Target, a DUF2948 domain-containing protein from Alphaproteobacteria: MVNKIKNKKINDNNYFPLKLRAEDDKDLEVLSECLFESVCLEREMKFLKEEKTFLMCFDRFTWEISGLSSEKLLQVQCILQVDYVNSVLADGLFKSNVNPLYSLISIAYSEKYLIFSFDRGAALTLEISKLRLFIEDIGNPIWPATVPSRKKGISI

Starting design, a 73-residue minibinder: RYIATLRILRGGELYPFIIPVDNEDDFNELKAIDDIDEIIDLLIEIASDDDEVVEVLSNFDSDYDYQINFVDL

Folding the sequences together gives this model.
Amino acid sequence: MVNKIKNKKINDNNYFPLKLRAEDDKDLEVLSECLFESVCLEREMKFLKEEKTFLMCFDRFTWEISGLSSEKLLQVQCILQVDYVNSVLADGLFKSNVNPLYSLISIAYSEKYLIFSFDRGAALTLEISKLRLFIEDIGNPIWPATVPSRKKGISI
Amino acid sequence: RYIATLRILRGGELYPFIIPVDNEDDFNELKAIDDIDEIIDLLIEIASDDDEVVEVLSNFDSDYDYQINFVDL
């Protein structure tokens, strides 16, 4: 979120920064689980049309940390890159003058469409010619600003 | 691929940006600068074709809450 809290250090020996590449359905399932209920700032995304690359940031929960209760779950900023993107269609996003927060429910791939489904029925649909995503944690983990609902403890 | 991510809280409103950095020399310079005002000045030059980025960064005050990362994807 804001840089003024960076002096509060979180020492968690079980945390390792996420760095994944997804090139098939199994990889995508892992990536989607890592991003479950992650928070997306509506305007924190960018389509580099000439490079056929889509970028977006998430504040994700660290679901992969084994044995942790929801009270020990951390939140960390990550960036997602999607390659081979021909077009981007937003539905239910960018409909106000305010930058709303959306919670990601799932990422699904069918035929040539990669679909990000958010809460409140919002979605991003990317037309892609090949499945290739990269994700990398980019900030320091912090205590979550929001507590995940009733789906804690999902194995990643 | 070189990217700068930025979040600025100004007047209770959050301004998030993803700024592509096409040039490795610019990316390495950004990472070497300690002073946030100098970083912002260089980001303005890099993103000079994006009017919203230029507007928000030109009105930057180092007393604002902000977050910045430099990413090599």

The site lies mostly on the target's strands, where hydrophobic Leu41, Leu48, Leu55 and Ile79 sit among charged residues such as Arg43, Glu44, Lys46, Glu51 and Asp59. The binder meets it mainly with three strands of its own. However plausible they look, all structures and binding effects here are computed, not measured.

The first binder mutant, with lysine in place of Asp22 and asparagine in place of Gln67, ranks better than the start, and both edits are kept. Loop residue Asp22 puts a negative charge near target Glu51, and lysine turns that likely repulsion into a salt bridge. Position 67, on the third strand, only grazes the target either way. The charge reversal is a tempting explanation, but it is not tested alone.

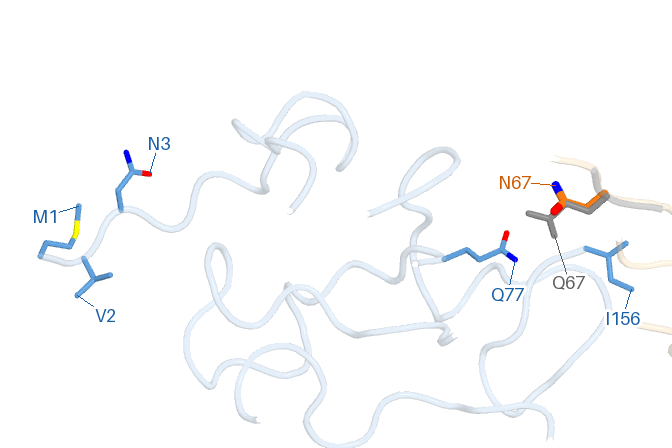
Asparagine (orange) in place of Gln67 (gray), with target residues including Val2, Asn3 and Gln77 in blue. Each close-up shows one of several predicted models, with close polar atoms joined by dashes; the discussion ignores those that don't recur across predictions.

Asparagine in place of Leu14 with tryptophan in place of Tyr66 underperforms the best design so far in silico. The tryptophan reaches target Lys4 from the third strand, but the polar asparagine on the second gives up leucine's packing against target Leu41. That loss may outweigh the gain.

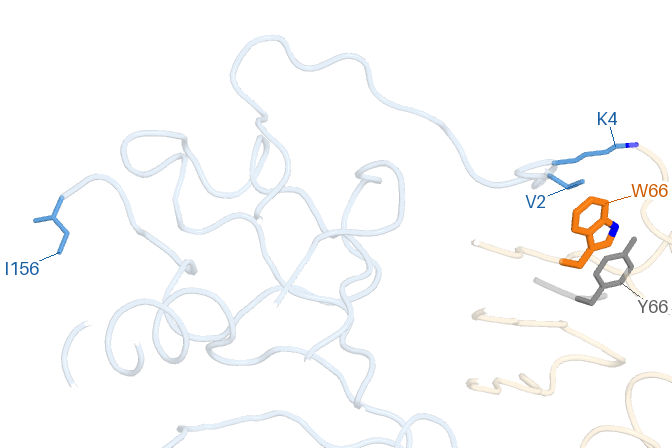
Tryptophan in place of Tyr66, with target Val2, Lys4 and Ile156.

Valine in place of Leu9 plus phenylalanine in place of Ile18 is predicted to weaken binding greatly. Position 9 has no lasting target contact, whereas Ile18, on the second strand, nestles among target Glu44, Met45, Lys46, Leu55, Met56 and Cys57. The ring trades target Met45 for Ile79, while binder Pro20 loses target Leu48 and binder Asp50 loses its salt bridge to target Lys46. The extra bulk probably displaces neighboring contacts.

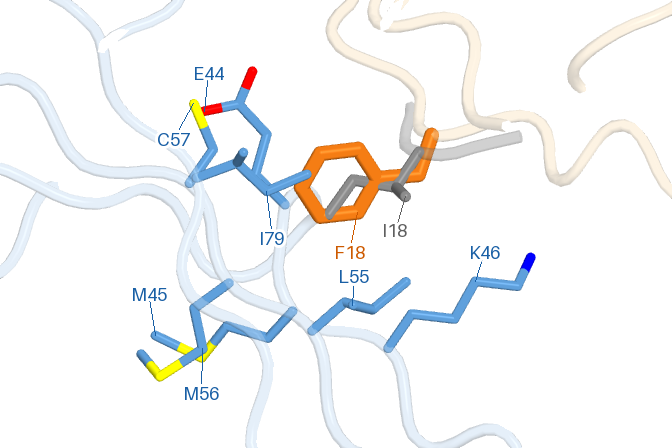
Phenylalanine in place of Ile18, with target Lys46, Leu55, Cys57 and Ile79.

With lysine in place of Leu14 and leucine in place of Ile18, the design ranks worse. Leucine matches isoleucine in size but branches farther from the backbone, and it loses target Met45, Lys46 and Cys57, suggesting that shape matters. Lys14 also only brushes target Leu41, so either edit could be responsible.

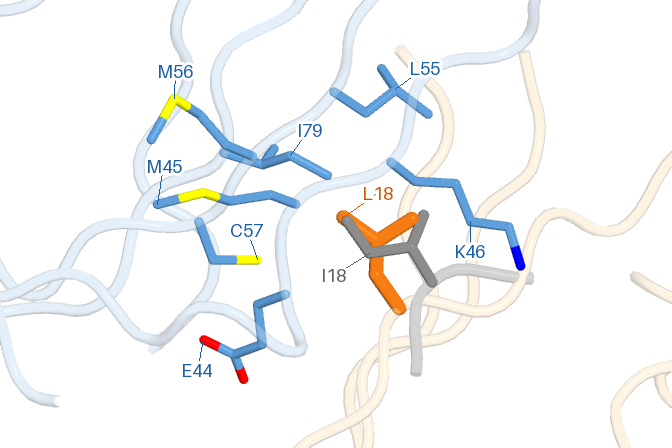
Leucine in place of Ile18, with target Glu44, Leu55, Met56 and Cys57.

Glutamate in place of Leu14 and proline in place of Ile18 are together expected to reduce affinity sharply. Proline retains only target Glu44, and Glu14 hardly reaches target Leu41. Proline also lacks a backbone NH and suits strands poorly, which may explain why binder Pro16 slips off target Arg43.

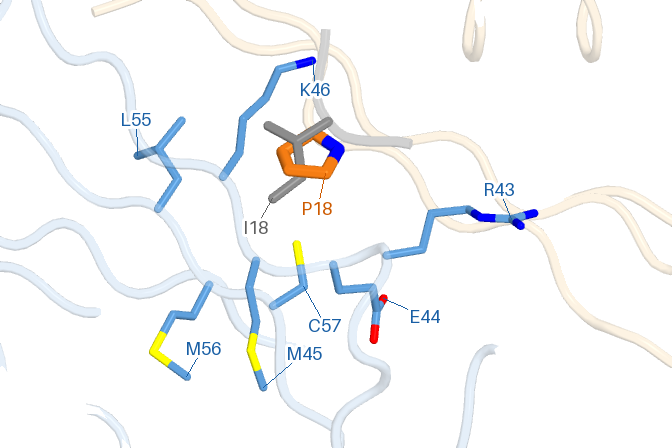
Proline in place of Ile18, with target Arg43, Glu44, Lys46 and Leu55.

On the first strand, valine in place of Ile3 and lysine in place of Arg7 underperform in silico. The smaller valine falls short of packing against target Leu55 and Ile79. Lysine preserves the salt bridges to target Glu44 and Asp59 but loses arginine's contact with target Leu41 and Gln77. Both edits conserve the chemistry while giving up reach.

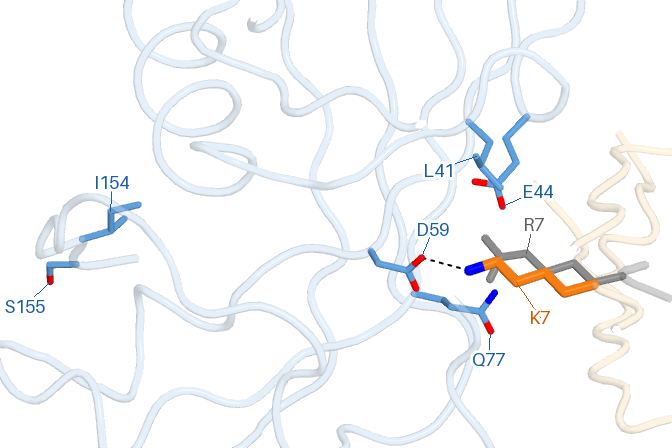
Lysine in place of Arg7, with target Leu41, Glu44, Asp59 and Gln77.

Methionine in place of Arg1 with glutamate in place of Asp50 is predicted to strengthen binding, and this becomes the best design so far. Arginine's salt bridge to target Glu51 and hydrogen bonds to target Thr53 and Gln81 give way to methionine packing against target Leu48 and Thr53. Loop residue Glu50 keeps the bridge to target Lys46. Backbone hydrogen bonds also appear from binder Leu14 to target Arg43 and from binder Ile18 to target Lys46.

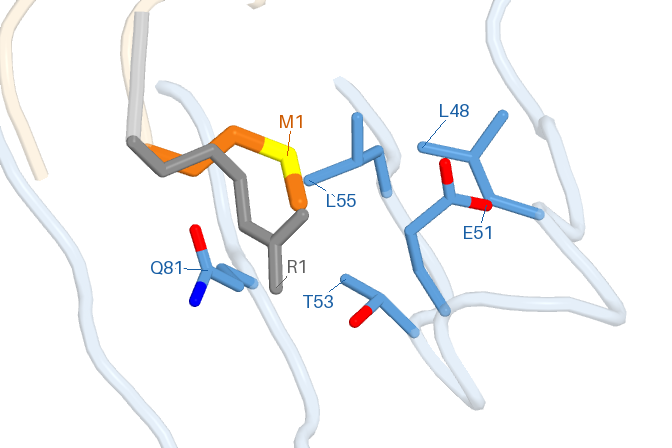
Methionine in place of Arg1, with target Leu48, Glu51, Thr53 and Gln81.

The mutant with lysine in place of Pro16 and aspartate in place of Glu52 ranks far worse. Both edits let go of target Arg43: position 16 on the second strand stops packing against it, and the shorter acid on the third helix loses its salt bridge. New backbone hydrogen bonds to target Lys6 apparently cannot compensate.

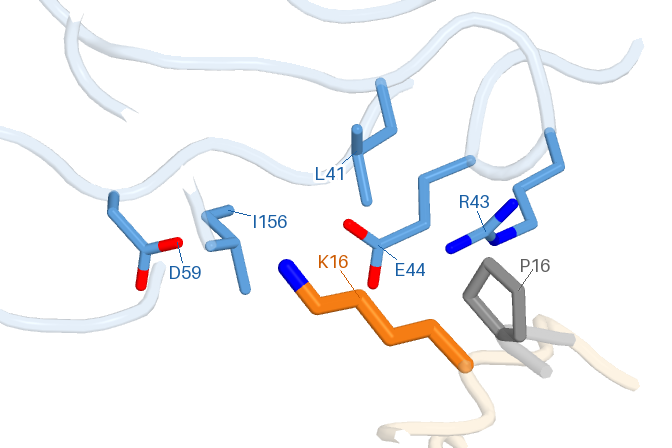
Lysine in place of Pro16, with target Leu41, Arg43 and Glu44.

Isoleucine in place of Phe17 and proline in place of Val71 leave predicted binding about unchanged and are not kept. Neither residue at 17 engages the target, and proline on the third strand covers target Ile79 and Ile138 as valine does.

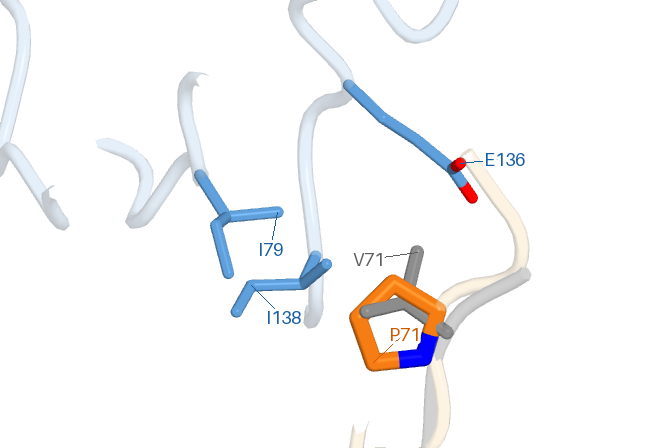
Proline in place of Val71, with target Ile79, Glu136 and Ile138.

Aspartate in place of Lys22 with lysine in place of Asn67 ranks about level, so neither is adopted. The salt bridge to target Glu51 disappears, while Lys67 adds contact with target Asn3 and a hydrogen bond to target Gln77. The effects may cancel, or the charge at 22 may matter less than it first seems.

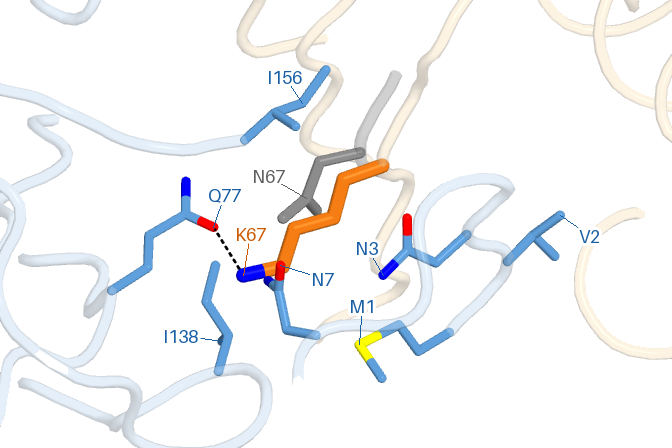
Lysine in place of Asn67, with target Asn3, Gln77 and Ile156.

Histidine in place of Arg7 and glycine in place of Asn67 underperform by a wide margin in silico. Histidine, shorter and mostly neutral, offers hydrogen bonds to target Glu44 and Gln77 instead of salt bridges to target Glu44 and Asp59. Glycine loses contact with target Ile156 and may loosen its strand. The lost charge is a likely cause, though it is not isolated.

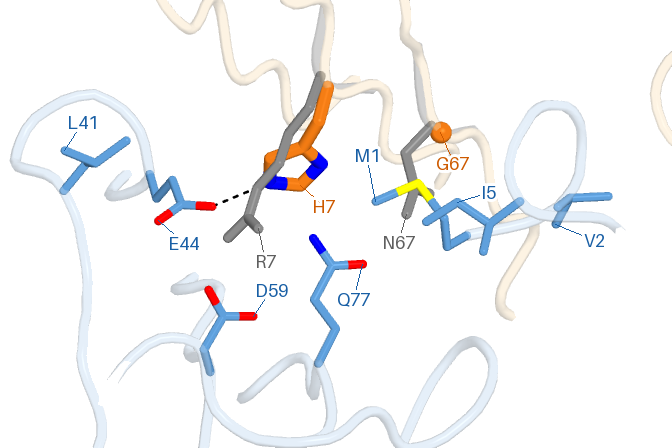
Histidine in place of Arg7 and glycine in place of Asn67, with target Glu44, Asp59 and Gln77.

Aspartate in place of Glu50, alone, is expected to reduce affinity. The bridge to target Lys46 survives, but binder Ile3 loses target Leu55, and binder Leu14 loses target Leu41 and Arg43. Glutamate's extra methylene perhaps lets the bridge form without pulling the strands out of position. This reversal supports Glu50, while the contribution of binder Met1 remains unknown.

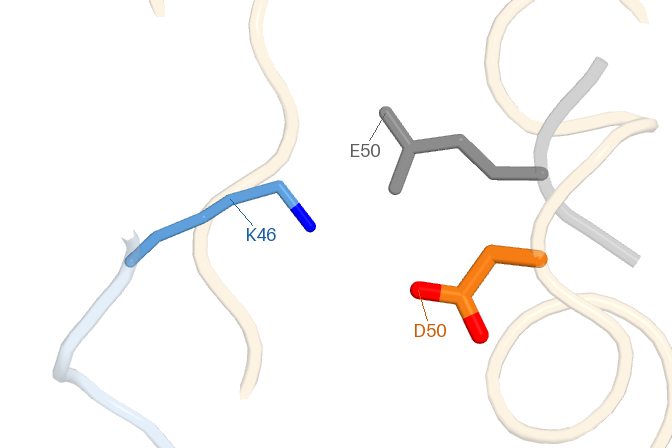
Aspartate in place of Glu50, with target Lys46.

Phenylalanine in place of Ile39 makes no real difference to the ranking and is dropped. Neither side chain, on the second helix, holds a consistent target contact in this comparison.

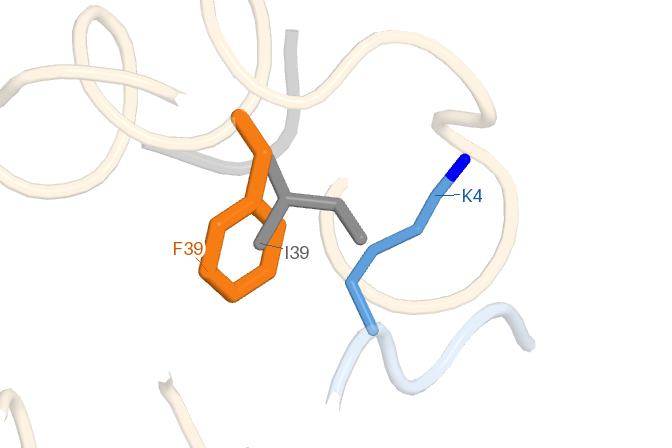
Phenylalanine in place of Ile39, with target Lys4.

Phenylalanine in place of Leu73 outperforms the best design so far in silico and is carried forward. At the end of the third strand, leucine lies against target Ile79 and Gln81. The ring keeps both and extends to target Phe134, Ile135 and Glu136. That broader coverage probably explains the gain, which comes even though binder Leu14 loses its contacts.

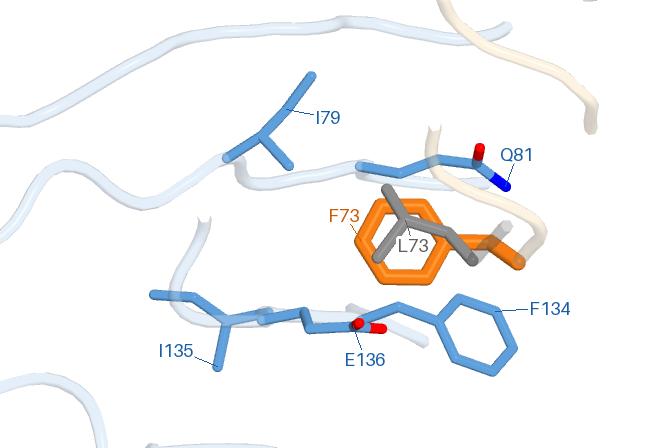
Phenylalanine in place of Leu73, with target Ile79, Gln81, Phe134, Ile135 and Glu136.

Glutamine in place of Pro16 is predicted to weaken binding. Like lysine earlier, it retains target Leu41 and Glu44 but loses target Arg43. The compact proline ring seems to fit here better than a long, flexible side chain.

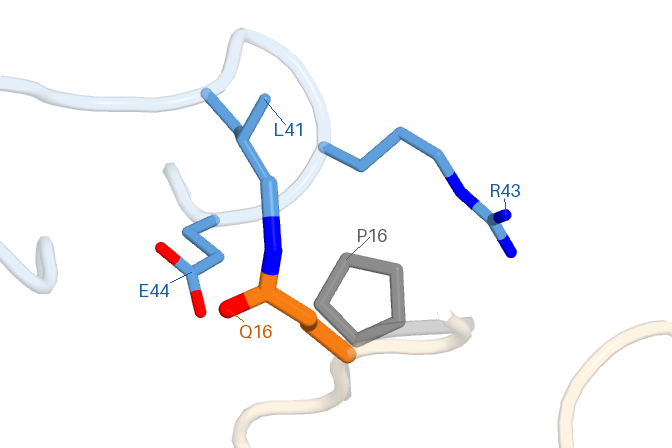
Glutamine in place of Pro16, with target Leu41, Arg43 and Glu44.

With glutamate in place of Asp34 and tyrosine in place of Phe70, expected affinity stays about the same, and the edits are left out. A salt bridge from the binder loop to target Lys4 goes, as does third-strand packing against target Val2. These contacts with the target's N-terminal tail seem to count for little.

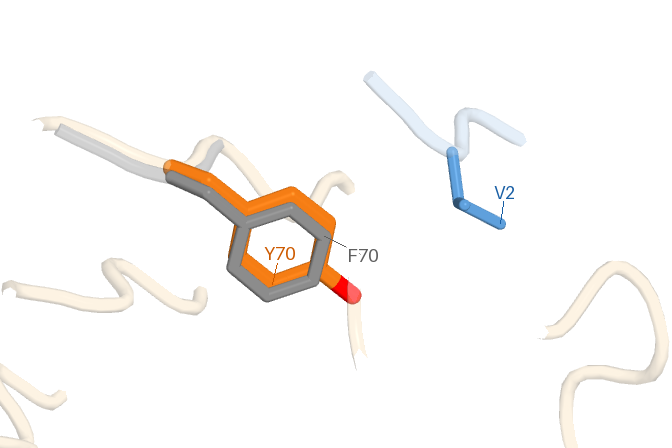
Tyrosine in place of Phe70, with target Val2.

Asparagine in place of Glu13 plus leucine in place of Phe73 ranks worse. Position 13 loses only a glancing contact with target Arg43, while leucine gives up target Phe134, Ile135 and Glu136. Given the earlier single edit at 73, the missing ring is the likelier cause.

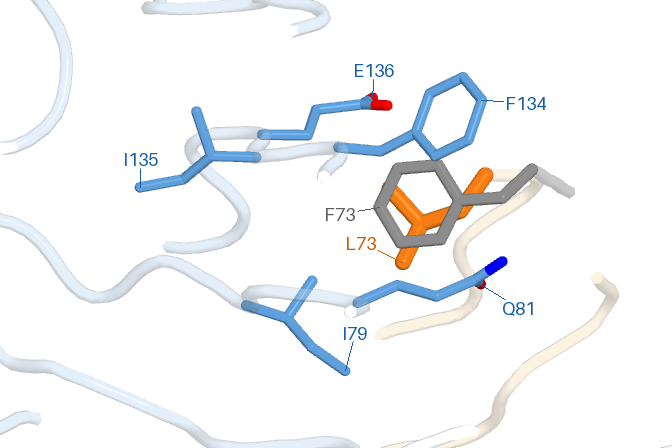
Leucine in place of Phe73, with target Ile79, Gln81, Phe134, Ile135 and Glu136.

The overall best design carries Met1, Lys22, Glu50, Asn67 and Phe73. It ranks far better than the start, and its interface is predicted with confidence.

Final sequence: MYIATLRILRGGELYPFIIPVKNEDDFNELKAIDDIDEIIDLLIEIASDEDEVVEVLSNFDSDYDYNINFVDF

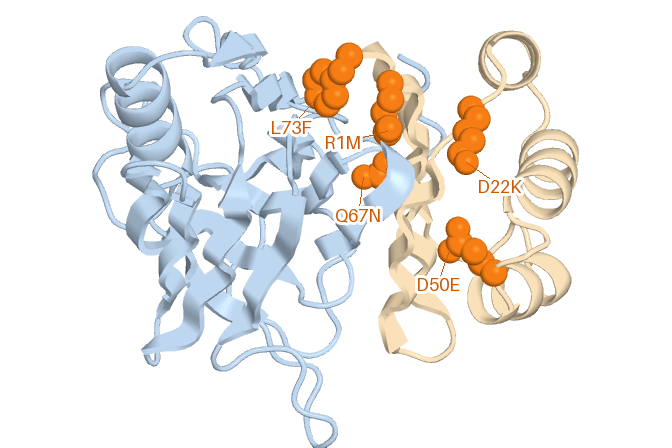
The final complex, with the target pale blue, the binder pale orange and side chains that differ from the start as orange spheres.

For this target, the predictions favor closely fitted strand side chains supported by complementary charges. On the binder, that means isoleucine at 18 against target Leu55 to Cys57, proline at 16 against target Arg43, and phenylalanine at 73 reaching target Phe134 to Glu136. They favor glutamate over aspartate at 50, opposite target Lys46. Paired edits also point to arginine at 7 for target Glu44 and Asp59, isoleucine at 3 for target Leu55 and Ile79, and glutamate at 52 for target Arg43. The individual value of binder Met1, Lys22 and Asn67 is less certain. The predictions argue against reshaping position 18, putting long polar side chains at 16, removing the charge at 7 or shortening the acids at 50 and 52, and they show little reward for chasing the target's N-terminal tail.